# Substitutions in a nanobody against a gammaproteobacterial transcriptional regulator

The target is a transcriptional regulator protein from Gammaproteobacteria.

Target sequence: MIDSGHVQADAALARRLELPEGAEVYRIRRLRFIDGRAVLYCEHYLNPAYFAGILDADLTQSLTALYAERYGIRYGRVRFDMLPTLLPQEAATMLKVTYGSPSLFITRVNRDQHDRVIDCDLEYWRYDALHIDVEAVANDEG

Starting nanobody, numbered sequentially along the chain: QVQLQESGGGLVQPGGSLRLSCAASGTIDYINIMGWYRQAPGKERELVASILSIGITKYAESVEGRFTISRDNVKNTLYLQMNSLKPEDTAMYYCRDIFTNSWGQGTQVTVSS

All structures and changes in binding described here were predicted, and none was measured.

## Trial 1: glutamine in place of Tyr30

With glutamine in place of Tyr30 in CDR1, predicted binding was about the same as for the starting design, which remained the parent. Glutamine kept the backbone hydrogen bond to target Thr64 and the contact with Tyr75, while trading Val78 for a hydrogen bond to Asn110. Elsewhere, binder Ile33 reached target Trp125, but contacts with target Arg108 and Ile34 were lost. The gains and losses may have cancelled.

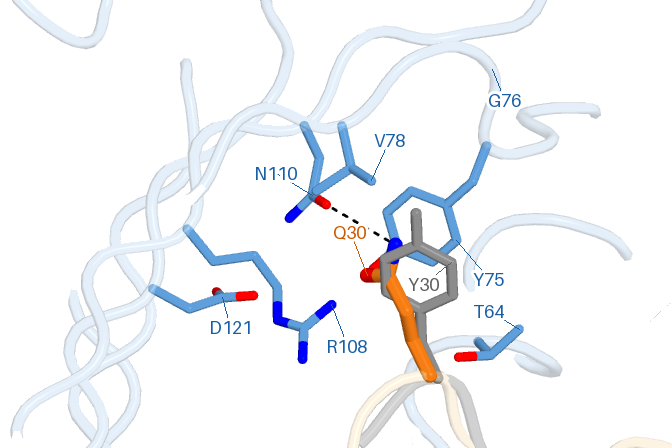
Glutamine in place of Tyr30 near target Thr64, Tyr75, Val78 and Asn110, with the old side chain gray, the new one orange and target residues blue. Only one of the repeated predictions is pictured each time, with dashes for its possible hydrogen bonds; a bond that most other predictions lack is treated as absent in the text.

## Trial 2: serine in place of Ile28

Serine in place of Ile28 was predicted to bind far more weakly than the parent. This CDR1 isoleucine had only grazed target Thr64, so its contacts did not explain why the variant could not be placed reliably on the target. Its bulk may have supported the loop's shape.

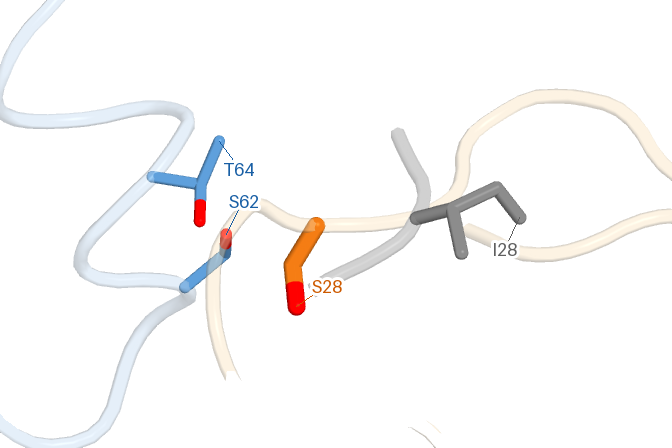
Serine in place of Ile28, overlaid on the parent's pose near target Ser62 and Thr64.

## Trial 3: aspartate in place of Phe99

Putting aspartate in place of Phe99 severely compromised predicted affinity. The CDR3 phenylalanine had nestled among target Arg32, Phe33, Ile34, Val39, Leu40 and Trp125, a largely hydrophobic group of strand residues. The variant had no dependable binding geometry, probably because a small carboxylate cannot fill that space and is costly to remove from water.

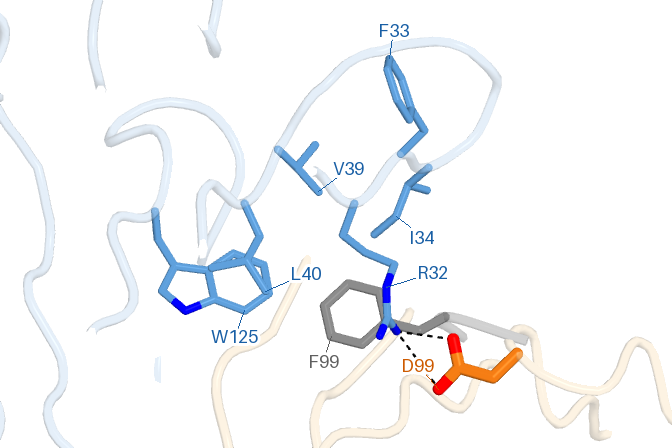
Aspartate in place of Phe99 among target Arg32, Phe33, Ile34, Val39, Leu40 and Trp125.

## Trial 4: leucine in place of Tyr59

With leucine in place of Tyr59, predicted affinity stayed roughly level, and the parent was retained. Neither side chain at this CDR2 position made lasting contact with the target, which likely explains the tolerance. Binder Ile31 lost its contact with target Asp121 at no evident cost.

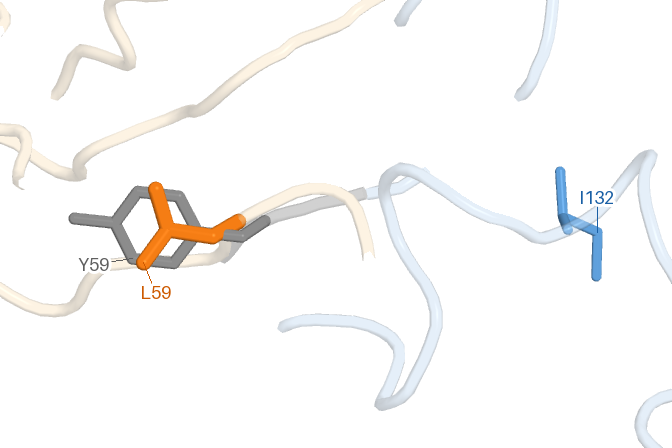
Leucine in place of Tyr59, shown with target Ile132.

## Trial 5: lysine in place of Leu52

Following the substitution of lysine in place of Leu52, computed affinity fell far below the parent's. The CDR2 leucine had rested against target Trp125, and the variant's placement became uncertain. A flexible, charged side chain was presumably a poor replacement for compact hydrocarbon against that ring.

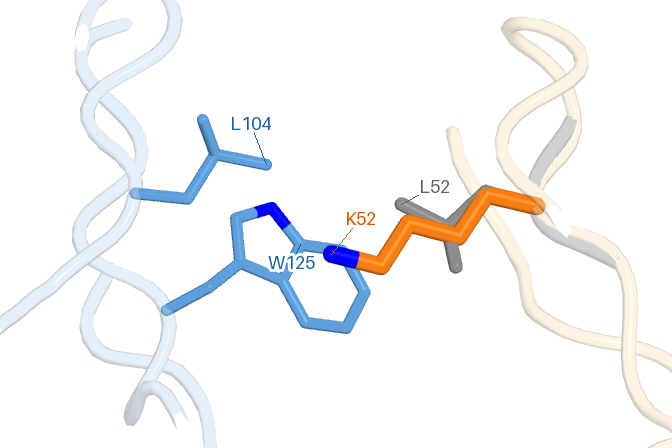
Lysine in place of Leu52, overlaid on the parent's pose beside target Leu104 and Trp125.

## Trial 6: glutamate in place of Phe99

For glutamate in place of Phe99, the predicted result was a large loss relative to the parent. As with aspartate, no convincing complex emerged. The extra methylene apparently could not make up for the ring's contacts, even with target Arg32 nearby as a possible charge partner.

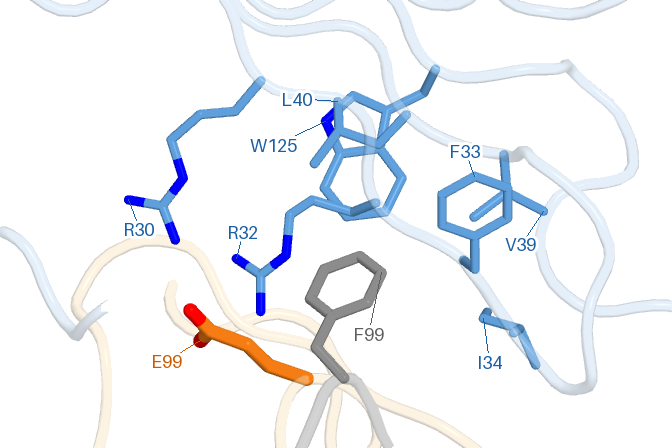
Glutamate in place of Phe99, overlaid on the parent's pose among target Arg32, Ile34, Val39, Leu40 and Trp125.

## Trial 7: glutamine in place of Tyr30, isoleucine in place of Lys58

With glutamine in place of Tyr30 and isoleucine in place of Lys58, predicted binding improved, and this variant became the parent. Gln30 again held target Thr64 and Tyr75 and exchanged Val78 for a hydrogen bond to Asn110, while binder Ile33 gained target Trp125. In CDR2, Ile58 lay against target Leu130 as lysine had, but offered it a fully nonpolar partner.

Since glutamine alone had been neutral, the gain probably came from isoleucine or from the pairing. Isoleucine was not tried alone.

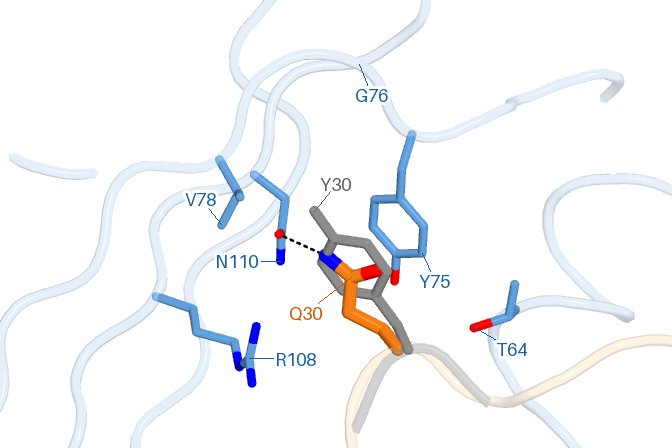
Glutamine in place of Tyr30 near target Thr64, Tyr75, Val78, Arg108 and Asn110.

## Trial 8: phenylalanine in place of Thr27, glycine in place of Ser53

Phenylalanine in place of Thr27 together with glycine in place of Ser53 greatly weakened predicted binding. Thr27 in CDR1 had touched the target helix at Thr64 and Ala65, while Ser53 in CDR2 only brushed target Arg108. The variant found no trustworthy pose. A large ring might have crowded the helix, or glycine might have loosened CDR2, but the trial could not separate these effects.

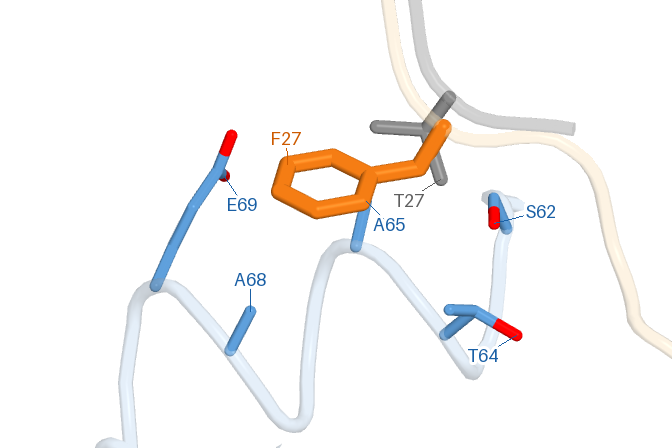
Phenylalanine in place of Thr27 near target Thr64, Ala65, Ala68 and Glu69.

## Trial 9: glutamate in place of Phe99

Glutamate in place of Phe99, now on the Gln30/Ile58 parent, sharply compromised predicted affinity. The ring's contacts around target Ile34, Leu40 and Trp125 had been the same in this parent, and again the variant could not be positioned with confidence. The improved background evidently did not relieve the dependence on this site.

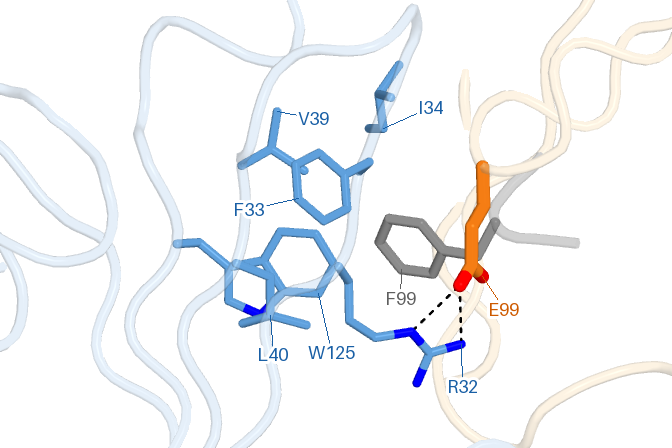
Glutamate in place of Phe99 among target Arg32, Phe33, Ile34, Val39, Leu40 and Trp125.

## Trial 10: serine in place of Asp29, arginine in place of Ile58

With serine in place of Asp29 and arginine in place of Ile58, predicted affinity sank far below the parent's. Asp29 in CDR1 had formed a salt bridge with target Arg32 and a hydrogen bond to Ser62, while Ile58 touched target Leu130. The variant's binding mode was unresolved. Serine gave up a complementary charge and arginine brought a bulky charged group to a nonpolar contact, so either could have contributed.

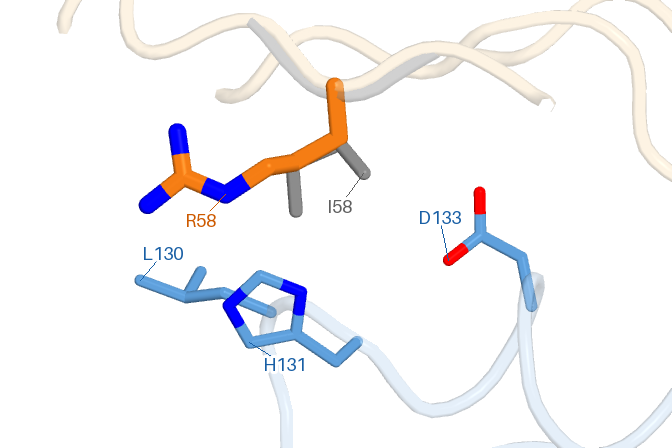
Arginine in place of Ile58, overlaid on the parent's pose near target Leu130, His131 and Asp133.

## Trial 11: leucine in place of Ile31, tyrosine in place of Leu52

Computed affinity decreased steeply with leucine in place of Ile31 and tyrosine in place of Leu52. Ile31 in CDR1 had leaned on target Glu123, and Leu52 on target Trp125 and Leu130. No reliable arrangement was found for the variant. Both replacements kept considerable hydrophobic surface, so altered branching or added bulk may have been the trouble, though neither could be singled out.

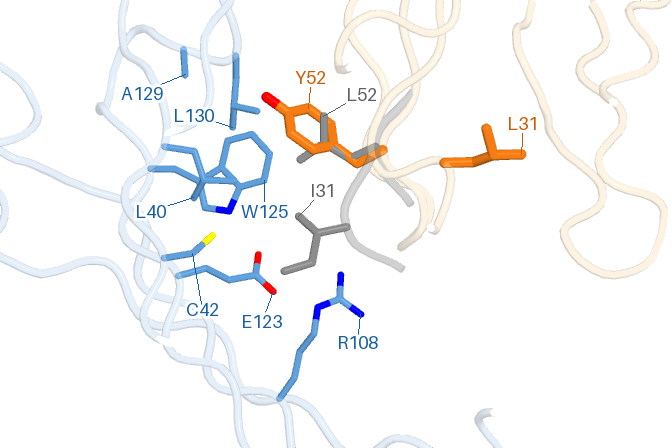
Leucine in place of Ile31 and tyrosine in place of Leu52, overlaid on the parent's pose near target Glu123, Trp125 and Leu130.

## Trial 12: asparagine in place of Ile31

For asparagine in place of Ile31, the prediction was a loss relative to the parent. Asparagine exchanged the contact with target Glu123 for a hydrogen bond to Arg32 and contact with Leu40. Meanwhile, binder Gln30 lost its backbone hydrogen bond to target Thr64. The new polar interaction may have come at the price of shifting CDR1.

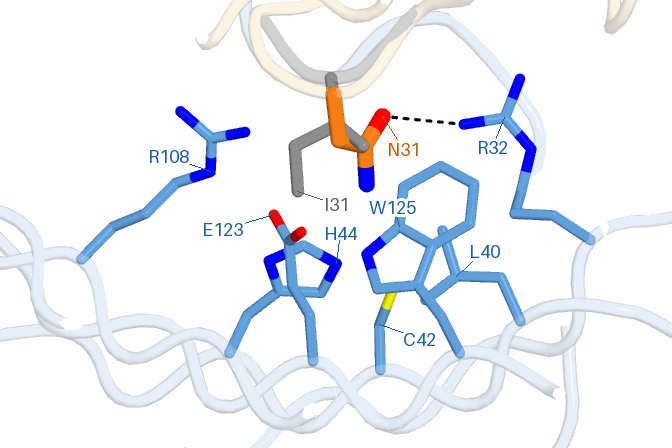
Asparagine in place of Ile31 near target Arg32, Leu40, Arg108 and Glu123.

## Trial 13: aspartate in place of Ser53

With aspartate in place of Ser53, predicted binding improved, and the variant became the new parent. Serine had made only glancing contact with target Arg108 in the previous parent, whereas aspartate formed a salt bridge with it. No other contacts changed, making this charge pair the likely source of the gain.

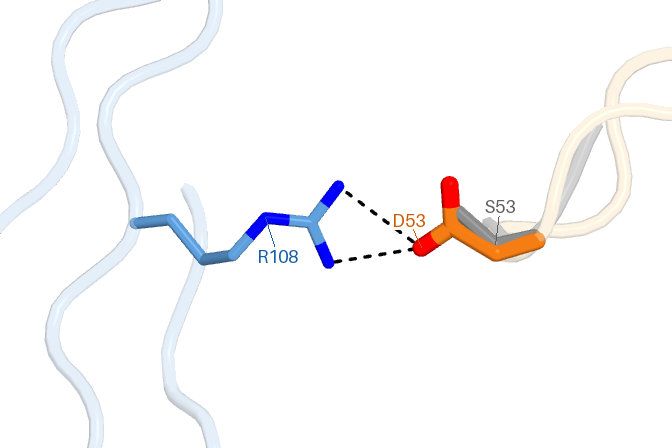
Aspartate in place of Ser53 beside target Arg108.

## Trial 14: glycine in place of Asp29

Glycine in place of Asp29 weakened predicted binding relative to the parent. Aspartate had sat against target Ser62 and hydrogen-bonded to it, while glycine merely skimmed Thr64. Losing that polar attachment, perhaps with added loop flexibility, plausibly accounted for the decline.

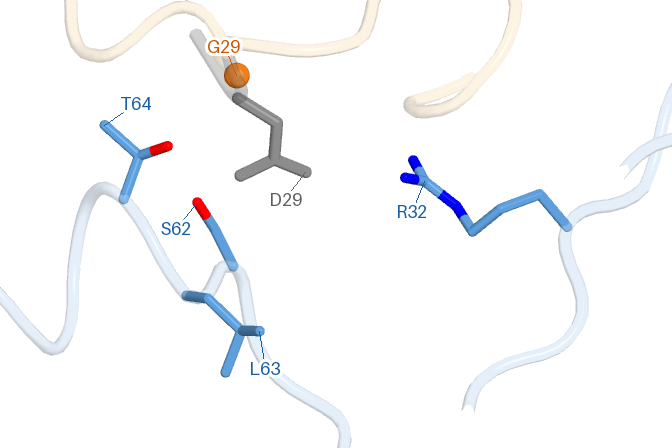
Glycine in place of Asp29 near target Arg32, Ser62 and Thr64.

## Trial 15: leucine in place of Ile98

Leucine in place of Ile98 boosted predicted affinity, and this variant took over as the parent. Both CDR3 side chains lay against target Ile34. Elsewhere, binder Ile54 gained contact with target Ile106, and binder Thr27 lost target Thr64. Leucine's branching may have let the nanobody settle more comfortably, but the contacts offered no firm explanation.

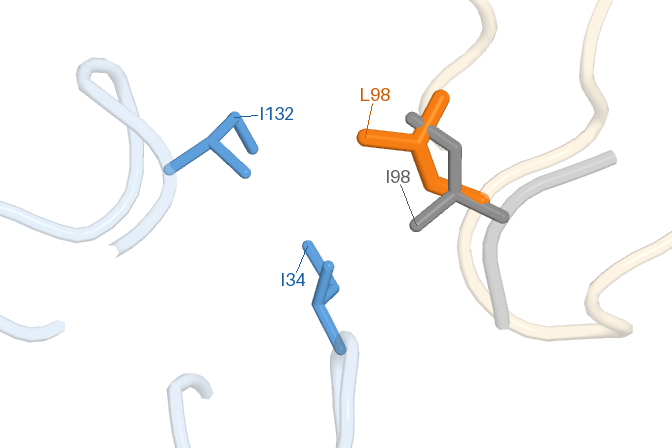
Leucine in place of Ile98 near target Ile34 and Ile132.

## Trial 16: leucine in place of Asp29

With leucine in place of Asp29, predicted affinity dropped far below the parent's. Leucine still touched target Ser62, but could reproduce neither the hydrogen bond to it nor the salt bridge to Arg32 seen in this parent. Binder Phe99 also lost contact with target Phe33. Together with the glycine result, this suggested that the site needed aspartate's polar interactions more than it needed filling.

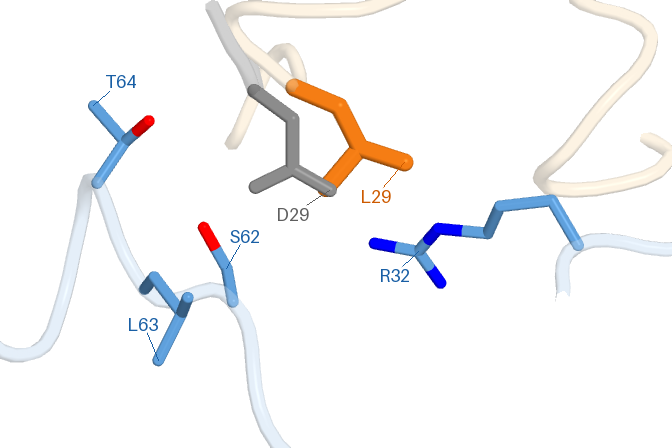
Leucine in place of Asp29 near target Arg32, Ser62 and Thr64.

## Trial 17: isoleucine in place of Thr27

With isoleucine in place of Thr27, computed affinity was essentially maintained, and the parent stayed as it was. Both beta-branched residues touched target Ala65, suggesting that threonine's hydroxyl mattered little. Binder Leu52 picked up target Leu130 without a clear benefit.

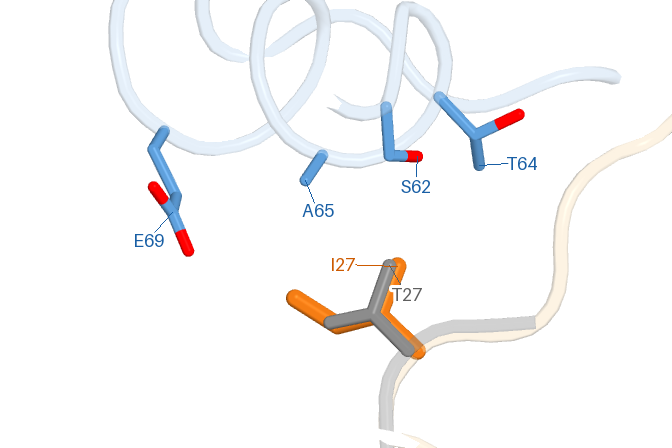
Isoleucine in place of Thr27 near target Thr64, Ala65 and Glu69.

## The resulting design

The best design was the one from trial 15, carrying Gln30, Asp53, Ile58 and Leu98. It was predicted to bind far better than the starting nanobody, with a confidently modelled interface.

Final sequence: QVQLQESGGGLVQPGGSLRLSCAASGTIDQINIMGWYRQAPGKERELVASILDIGITIYAESVEGRFTISRDNVKNTLYLQMNSLKPEDTAMYYCRDLFTNSWGQGTQVTVSS

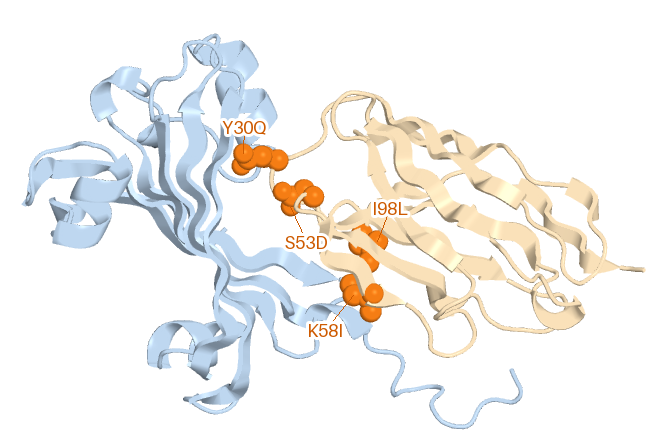
The whole final complex, with the target pale blue, the binder pale orange and side chains that differ from the start as orange spheres.

## What the target wants from a binder

The predictions favored nonpolar side chains on the target's hydrophobic patches. Binder Phe99 filled the site around target Ile34, Val39, Leu40 and Trp125. Binder Leu98 suited target Ile34, Leu52 suited Trp125, and Ile58 suited Leu130. Binder Ile54 and Ile56 covered target Phe80, Met82, Leu104 and Ile106, although neither was varied.

They also favored matched polar partners: binder Asp53 for target Arg108, and binder Asp29 for target Ser62 and, in some models, Arg32. Binder Arg96, also unvaried, paired with target Asp35. Binder position 30 held target Thr64 through its backbone and accepted tyrosine or glutamine.

The predictions argued against acids at binder position 99, lysine at 52, glycine or leucine at 29, and small polar replacements for Ile28 or Ile31. Positions 27 and 59 tolerated isoleucine and leucine respectively, but neither substitution offered a predicted gain.